The target is anaphase-promoting complex subunit 10 from Blastocystis hominis; the sequence used may be a single domain of it.

Target sequence: MDSTENISSEATWVVSSAELDHGVGNMIDGNIATYWQSNGEGPHVIEIHFASRKIITCIRFYISYATDTTYSPLLISVLYGDDGSTFQEYETFQVGEINDWYTLQTTVDGEPLKAFSLQVVISEMHHSGKNTRLRQVEIISPKESSSTSLDLFTYSDPYLNTFLSIR

Starting binder sequence: SKAERQALIERLRKFQLFQLYIIRKLEEKIDSGKKSSKKSKEALEKMEKAYQEVNKQANEFEKGAPADAVLKARDKFLDILEQYQ

Here is the predicted structure of the unmutated complex.
């Protein structure tokens, strides 16, 4: 994973519902002890929006069935979209009784997923639960090479070029 | 109050979606060559930084921080948008 990074904090996160004190920030804070919890009618939807099209190599979900029980997700759909309100399904999958990271690869036969937006739809929870939790969601993207960044700095603000020359 | 805080959070999230729409449209025009000036690229860079600050401060506000910082961040983005036009 030398060339990847978690870009969750770059996105705007909008959820279909949230219990007070269990909002979207609890899914992206790097703390598996905190969680987002829904409190509305299902299916439960997480929308993730980036300022630019991102290359996404995988999406990681931290799930603790032992702790969350009827709130633990069972059936998850991931969708993606470009430049609007329309979404295409990437994959629908079931999550077992796990207490660990679940990793969804979003690279198929060498073609990484590219999207401005993602949707995570949780349509079923274990034991027919009505509401759900997620403790972390990480959107993983490739890092840009440092040798490429020199050209970017030469096209940027003149004060930045001065700053770089001092180093 | 908690209800007022929640209502502002929801408005801020809608504002963030507006910010993303503006940024995506400017980026699209720059990529297509319709707006390729140094001014346009600098505006895009400034808007992206301001968006990230609004996002950061909105998350802090949701956790209980005072509204001052997020509203200042919102206004900075609006100032950049006004100057670019």
């Amino acid at each position: 994973m030398d060339s990847t990074e978690n870009i969750s904090s770059e996105a705007t996160w909008v959820v279909s519902s949230a219990e007070l004190d269990h909002g979207v920030g609890n899914m992206i804070d790097g703390n598996i002890a905190t969680y987002w919890q829904s409190n509305g009618e299902g299916p439960h939807v997480i929308e993730i929006h980036f300022a630019s099209r991102k290359i996404i190599t995988c999406i990681r979900f931290y799930i603790s069935y032992a702790t969350d029980t009827t709130y633990s997700p069972l059936l998850i759909s991931v969708l993606y979209g470009d430049d609007g309100s329309t979404f295409q399904e990437y994959e629908t999958f079931q999550v077992g009784e796990i207490n660990d990271w679940y990793t969804l690869q979003t690279t198929v036969d060498g073609e990484p997923l590219k999207a401005f937006s993602l949707q995570v739809v949780i349509s079923e929870m274990h034991h027919s639960g009505k509401n759900t939790r997620l403790r972390q969601v990480e959107i993983i993207s490739p890092k840009e090479s440092s040798s490429t960044s020199l050209d970017l700095f030469t096209y940027s603000d003149p004060y930045l070029n001065t700053f770089l020359s001092i180093r | 109050s908690k209800a007022e805080r929640q209502a502002l959070i929801e408005r801020l999230r809608k504002f963030q979606l507006f910010q993303l729409y503006i940024i995506r449209k400017l980026e699209e025009k720059i990529d297509s060559g319709k707006k390729s000036s140094k001014k346009s690229k600098e505006a895009l860079e400034k808007m992206e930084k301001a968006y990230q600050e609004v996002n950061k401060q909105a998350n802090e506000f949701e956790k209980g921080a005072p509204a001052d910082a997020v509203l200042k961040a919102r206004d900075k983005f609006l100032d950049i948008l006004e100057q670019y036009q």

Every structure described here is a computed model, and every verdict on binding is likewise a computed prediction, not a measurement.

With R24L in place, the binder appears to underperform the parent, here the starting design, and the predicted gap is large. Arg24 sits on the binder's first helix. In the parent its side chain hydrogen-bonds to the backbone of the target's Phe50 and Phe116 and to Ser117, and it also lies against Phe116. With leucine there, the model no longer places the residue with any confidence, so no replacement contacts can be read. A likely reason for the fall is that leucine's side chain has neither charge nor hydrogen-bonding groups, so it cannot replace the arginine's polar contacts. The mutation is dropped and the starting design remains the parent.

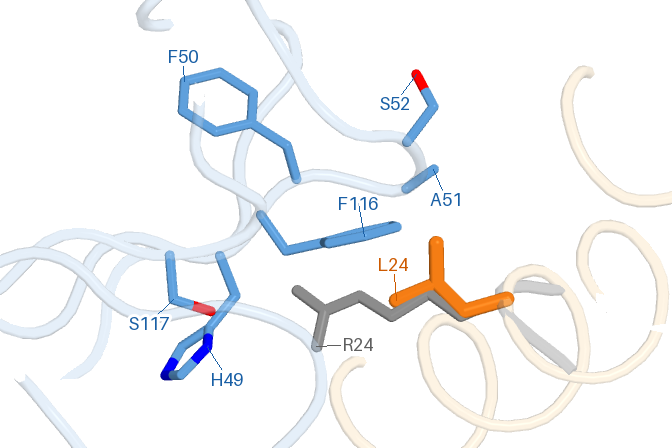
R24L in close-up, with the old side chain in gray, the new one in orange and the target's residues, among them Phe50, Phe116 and Ser117, in blue. Here and below, any dashes link polar atoms that lie close in one sampled model; only those that persist from model to model count as bonds in the text.

L20I and A69K in the binder: likely a much better binder than the parent, according to the prediction. Residue 20 is on the first helix, where leucine rests against the target's His49, Phe50 and Ala51; isoleucine touches the same three residues. Residue 69, on the third helix, has no lasting contact with the target as either alanine or lysine. The binder's pose shifts, however, and its Lys63 now forms a salt bridge with the target's Asp29. That new pairing of opposite charges may contribute to the gain, but the two mutations arrive together and neither can be given the credit alone. Both are carried forward, and this mutant becomes the parent.

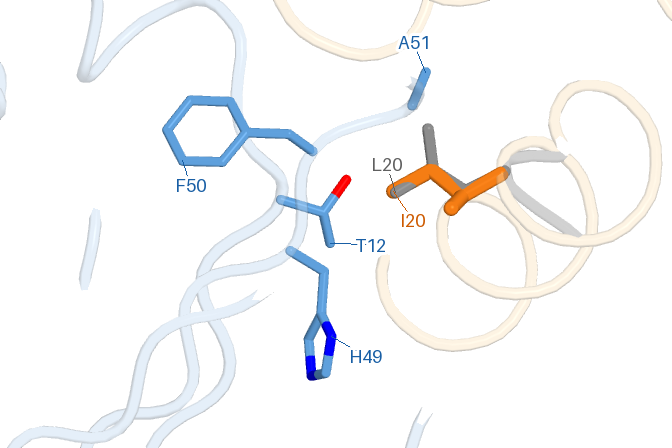
L20I in close-up, with the target's Thr12, His49, Phe50 and Ala51.

Now, when it comes to K2M, binding to the target is predicted to stay about where it was. Residue 2 lies near the start of the binder's first helix. In the parent, Lys2 leans on the target's Leu20 and forms a salt bridge with the target's Asp21. Methionine keeps the contact with Leu20 but, being uncharged, gives up the salt bridge, and the pose shifts. Since the predicted affinity holds, the charge pairing at this position seems to be worth little overall. The mutation is not kept, and Lys2 stays in the parent.

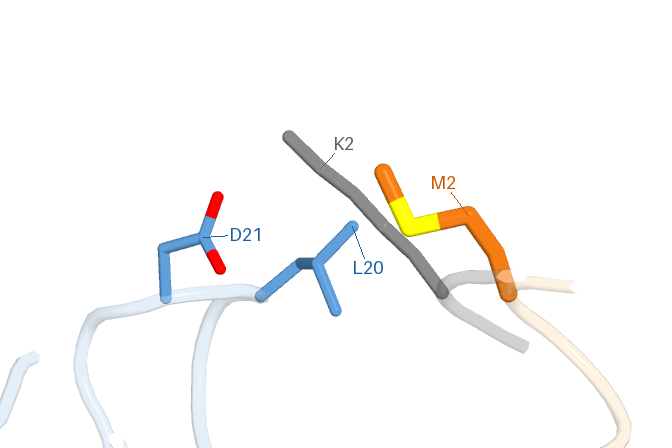
K2M in close-up, with the target's Leu20 and Asp21.

As a result of K14A and F15I, predicted affinity toward the target is neither gained nor lost to any clear degree. Both residues are on the binder's first helix, and neither has a steady contact with the target before or after the change. Removing a charge at one position and an aromatic ring at the other therefore costs no direct contact. The pose does shift, and the binder's Tyr51 loses its hydrogen bond to the backbone of the target's Glu10, apparently without a noticeable penalty. The pair is set aside and the parent is unchanged.

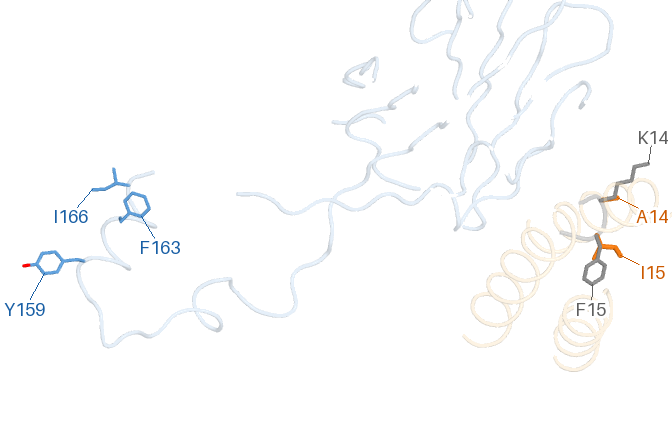
K14A and F15I in close-up, with the target's Tyr159, Phe163 and Ile166.

Should the binder carry D75M, its affinity for the target is expected to hold roughly steady. Asp75 is on the third helix and has no steady contact with the target; Met75 has none either. The swap exchanges a negative charge for a larger, nonpolar side chain, and the pose shifts somewhat. The most economical reading is that this position is too far from the target for its chemistry to matter directly. The parent keeps Asp75.

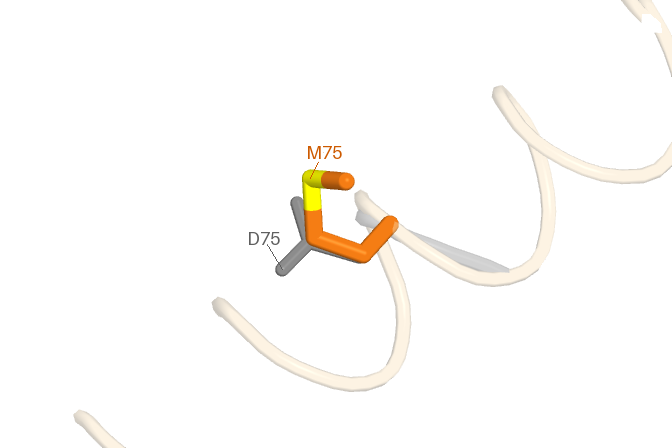
D75M in close-up, with no target residue near enough to be drawn.

With E62D in place, the binder is predicted to outbind the parent by a plain margin. Residue 62 is on the second helix. As glutamate it touches the target's Gly23 and hydrogen-bonds to the backbone of Val24 and Gly25, and aspartate makes the same contacts. Elsewhere there is a mixed exchange. The binder's Arg24 now reaches the target's Ala51 and its Lys63 reaches Gly25, while Lys2 loses its salt bridge with Asp21, Gln16 its hydrogen bond to Thr12, and Asn55 its hydrogen bond to the backbone of Ala11. The contact list alone does not explain the gain. Aspartate carries the same charge as glutamate on a shorter side chain, so a better fit in length is a plausible inference. E62D is carried forward in the new parent.

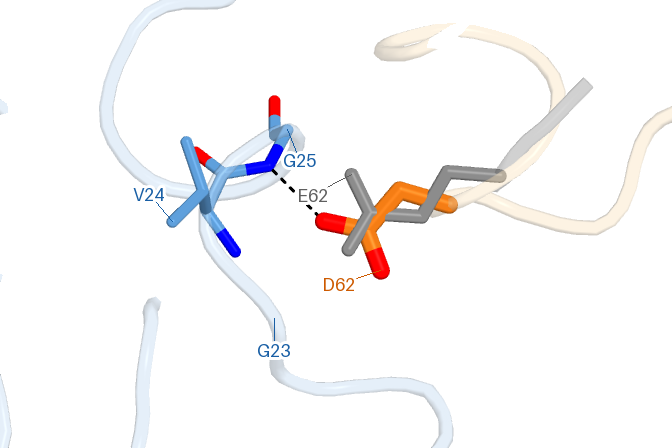
E62D in close-up, with the target's Gly23, Val24 and Gly25.

L26Y and D75K in the binder: likely on par with the parent, as far as the prediction can tell. Residue 26 is on the first helix and residue 75 on the third, and neither touches the target steadily in either form. The pose shifts, and the binder's Arg24 loses its contact with the target's Ala51 and its hydrogen bond to the backbone of Phe116. Arg24 still has other contacts to rely on, which may be why the predicted affinity survives. As with D75M, changing the charge at position 75 brings no clear benefit. Neither mutation is kept.

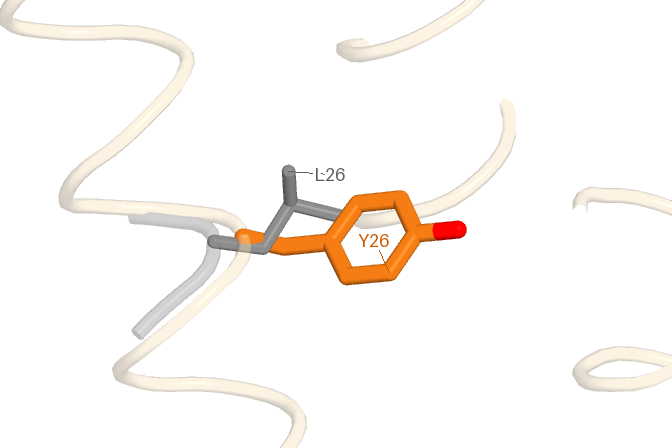
L26Y in close-up, with no target residue near enough to be drawn.

Now, when it comes to R13K, L44A and N55F, binding to the target is predicted to get much worse. In the parent, Arg13 on the first helix rests against the target's Val24, and Asn55 on the second helix hydrogen-bonds to the backbone of the target's Ser9 and Glu10. Leu44, also on the second helix, has no steady target contact. None of the three new residues is placed confidently, so the mutant's own contacts remain unknown. Phenylalanine is bulky and its side chain cannot form asparagine's hydrogen bonds, which makes N55F a reasonable suspect. Still, the three mutations are tested together and the loss cannot be assigned to any one of them. All three are discarded.

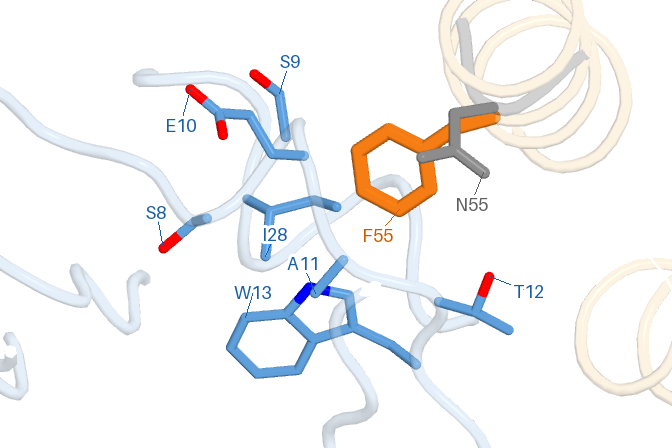
N55F in close-up, with the target's Ser9, Glu10, Ala11 and Thr12 among the residues drawn.

As a result of L26N, D62E and L78G, predicted affinity toward the target is lost, and heavily. Asp62, on the second helix, is the residue that touches the target's Gly23 and hydrogen-bonds to the backbone of Val24 and Gly25. Leu26 on the first helix and Leu78 on the third have no steady contact with the target. After the changes, none of the three positions is modelled with confidence. D62E on its own would simply restore the previous parent, which is predicted to be only plainly weaker, so the larger fall probably involves L26N, L78G or both. Which of them matters is not resolved. The parent keeps Leu26, Asp62 and Leu78.

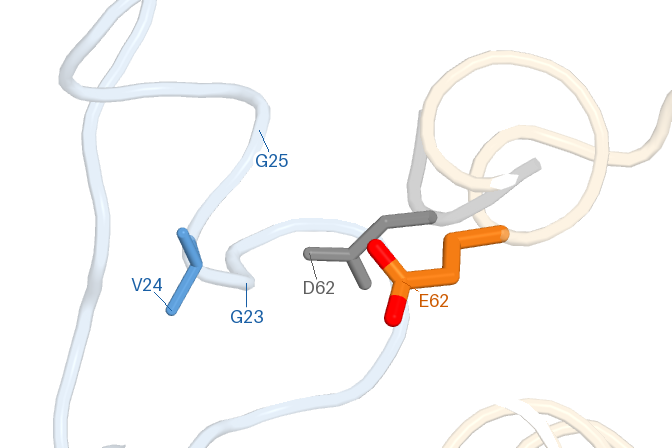
D62E in close-up, with the target's Gly23, Val24 and Gly25.

Should the binder carry R13V, S36T and E48N, its affinity for the target is expected to rise plainly. On the first helix, Arg13 lies against the target's Val24, whereas Val13 lies against Val14. Residue 36, in a loop, has no steady target contact as serine or threonine. On the second helix, Glu48 makes no steady contact, while Asn48 just grazes the target's Ala51. The binder's Asn59 also comes to rest on the target's Ile28, and its Tyr51 loses the hydrogen bond to the backbone of Glu10. Valine against valine is a natural match of nonpolar side chains and may help, but the gain belongs to the three mutations jointly. All three are carried forward, and this mutant is the parent from here.

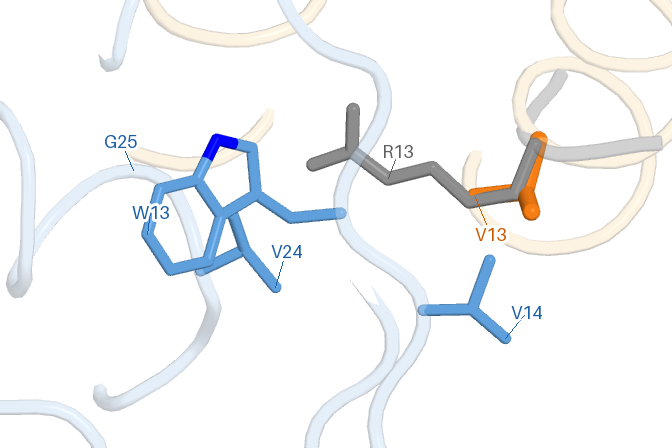
R13V in close-up, with the target's Trp13, Val14, Val24 and Gly25.

With K63A in place, the binder appears to underperform the parent, with a large predicted loss. Lys63 is on the second helix, where it lies along the target's Gly25 and Asp29 and forms a salt bridge with Asp29. Alanine has no steady contact with the target at all. The likely explanation is direct: alanine is short and uncharged, so it cannot replace either the reach of the lysine or its attraction to the aspartate. This is a single mutation, so the loss can be attributed to it. Lys63 stays in the parent.

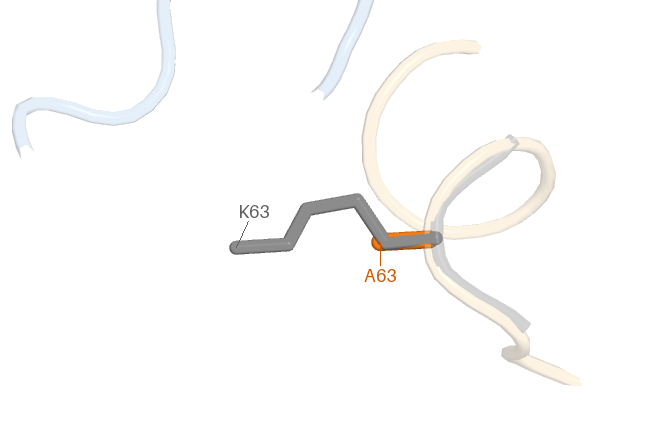
K63A in close-up, with no target residue near enough to be drawn.

S32T in the binder: likely on par with the parent, by the prediction. Residue 32 is near the end of the first helix and has no steady contact with the target as serine or as threonine. The two side chains are both small and both polar, and the substitution adds only a methyl group. A change this mild, away from the target, would be expected to have little effect. The parent keeps Ser32.

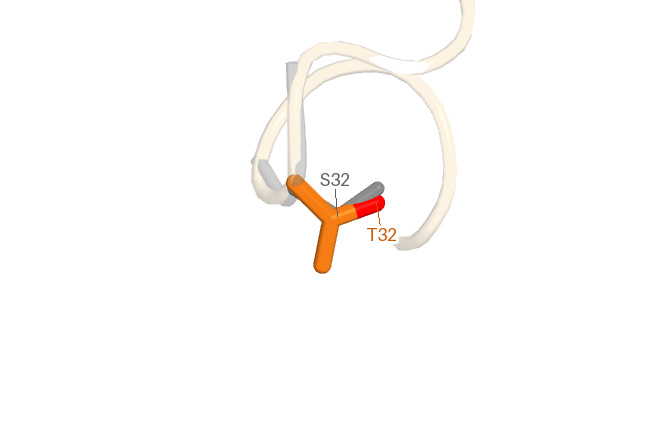
S32T in close-up, with no target residue near enough to be drawn.

Now, when it comes to Y21K, binding to the target is predicted to stay about where it was. Position 21 is on the first helix, directly after the important-looking contact residue Ile20, yet neither Tyr21 nor Lys21 steadily meets the target. Replacing an aromatic ring with a flexible, positively charged chain is a considerable change in chemistry, and its small predicted effect suggests that the side chain points to no part of the target that depends on it. The mutation is not adopted.

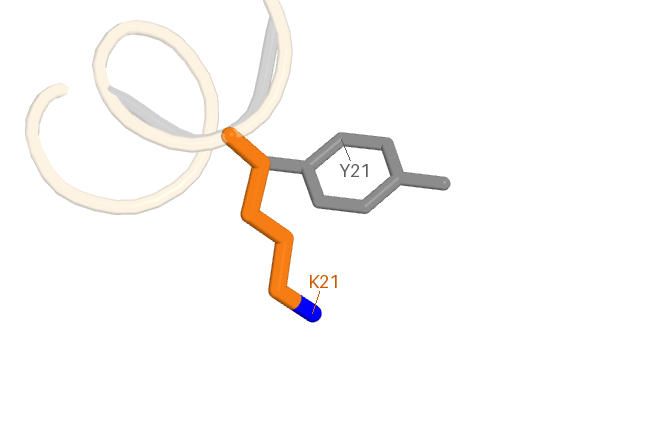
Y21K in close-up, with no target residue near enough to be drawn.

As a result of R5K, D31E and Q52L, predicted affinity toward the target is neither gained nor lost appreciably. On the first helix, Arg5 lies against the target's Leu20 and forms a salt bridge with Asp21; Lys5 keeps only the contact with Leu20. Glu31, at the far end of that helix, brushes the target's Tyr155, which Asp31 does not. On the second helix, Gln52 touches the target's Glu10 and hydrogen-bonds to its backbone, while Leu52 keeps the touch alone. The pose shifts. The binder's Tyr51 gains a hydrogen bond to the backbone of Glu10, Asn55 trades its bond to that backbone for one to Ala11's, and Arg24 loses its bond to Ser117. These gains and losses may roughly cancel. None of the three mutations is kept.

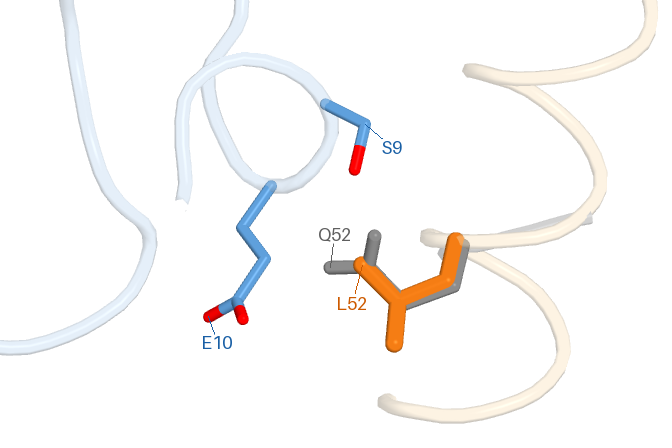
Q52L in close-up, with the target's Ser9 and Glu10.

Should the binder carry E27D, its affinity for the target is expected to hold about steady. Glu27, on the first helix, only grazes the target's Ala51 and Ser52. Asp27 makes similarly light contact with Ser52, Ser149, Leu150 and Asp151. The negative charge is retained and no firm contact is made or broken, which fits the lack of a clear effect. The parent keeps Glu27.

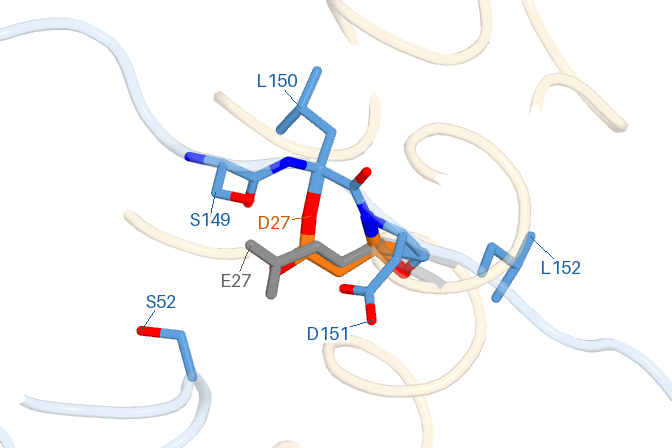
E27D in close-up, with the target's Ser52, Ser149, Leu150 and Asp151 among the residues drawn.

With R5K in place, this time alone, the binder appears to match the parent in predicted affinity. Lysine again keeps the contact with the target's Leu20 and again lacks the salt bridge with Asp21, even though it carries the same positive charge as arginine. The binder's Arg24 also gives up its contact with Ala51. The salt bridge from position 5 therefore seems dispensable, much like the one from Lys2 seen earlier. Arg5 remains in the parent.

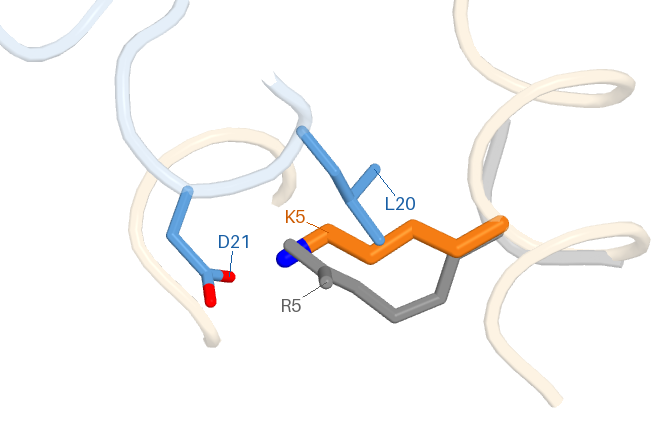
R5K in close-up, with the target's Leu20 and Asp21.

Q52L and E60A in the binder: likely on par with the parent, again by prediction. Both positions are on the second helix. Leu52 keeps its contact with the target's Glu10 but loses the hydrogen bond to that residue's backbone, while residue 60 has no steady target contact in either form. The pose shifts, and the binder's Tyr51 takes up a hydrogen bond to the backbone of Glu10, as it does in the earlier mutant with Q52L. This neighboring bond may make up for the one that leucine cannot form. Neither mutation is kept.

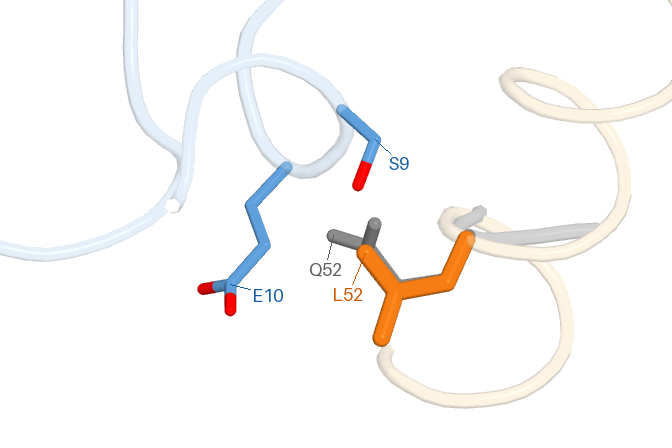
Q52L in close-up, with the target's Ser9 and Glu10.

The best design overall is therefore the parent created by R13V, S36T and E48N, which also carries L20I, A69K and E62D. It is predicted to bind far better than the starting design.

Final binder sequence: SKAERQALIERLVKFQLFQIYIIRKLEEKIDSGKKTSKKSKEALEKMNKAYQEVNKQANEFDKGAPADKVLKARDKFLDILEQYQ

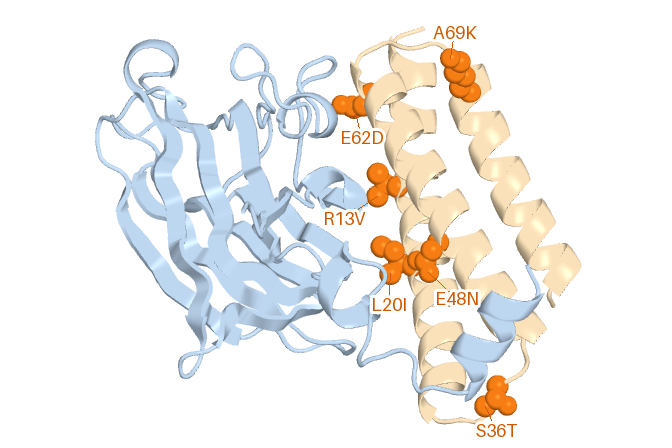
The whole final complex, with the target in pale blue, the binder in pale orange and the side chains that differ from the start shown as orange spheres.

The predictions favor a binder that meets this target with a few well-placed charges around a nonpolar strip. Two positive side chains stand out, each supported by a single mutation. Position 24 favors arginine, which in the final model hydrogen-bonds to the backbone of the target's Phe50 and Phe116 and to Ser117, and pairs with the negative Asp83; leucine there is predicted to be very costly. Position 63 favors lysine, which reaches Asp29; alanine is also predicted to be very costly. Position 62 wants a negative side chain that can hydrogen-bond to the backbone of Val24 and Gly25, and aspartate is favored over the longer glutamate.

Between these, the first helix supplies nonpolar contacts. Isoleucine at position 20 meets His49, Phe50 and Ala51, and valine at position 13 meets Val14. Both belong to favored designs, but each arrives with other mutations, so its own share is uncertain. Leu17 lies against Thr12, Val14 and His49 in the final model and is worth preserving, though no substitution tests it. On the second helix, Asn55 hydrogen-bonds to the backbone of Glu10. A bulky phenylalanine there is best avoided, with the caution that it is tried only alongside R13K and L44A.

Not every visible contact deserves equal protection. Salt bridges to Asp21 from positions 2 and 5 can each be lost without a clear predicted cost, provided the contact with Leu20 remains. The hydrogen bond from Gln52 also appears replaceable. Positions 21, 32 and 75 tolerate the changes tried and offer no clear gain. Distance from the target is not a guarantee of safety, however: the combination containing L26N and L78G is predicted to fail badly, so leucines without target contacts should be changed cautiously, and preferably one at a time.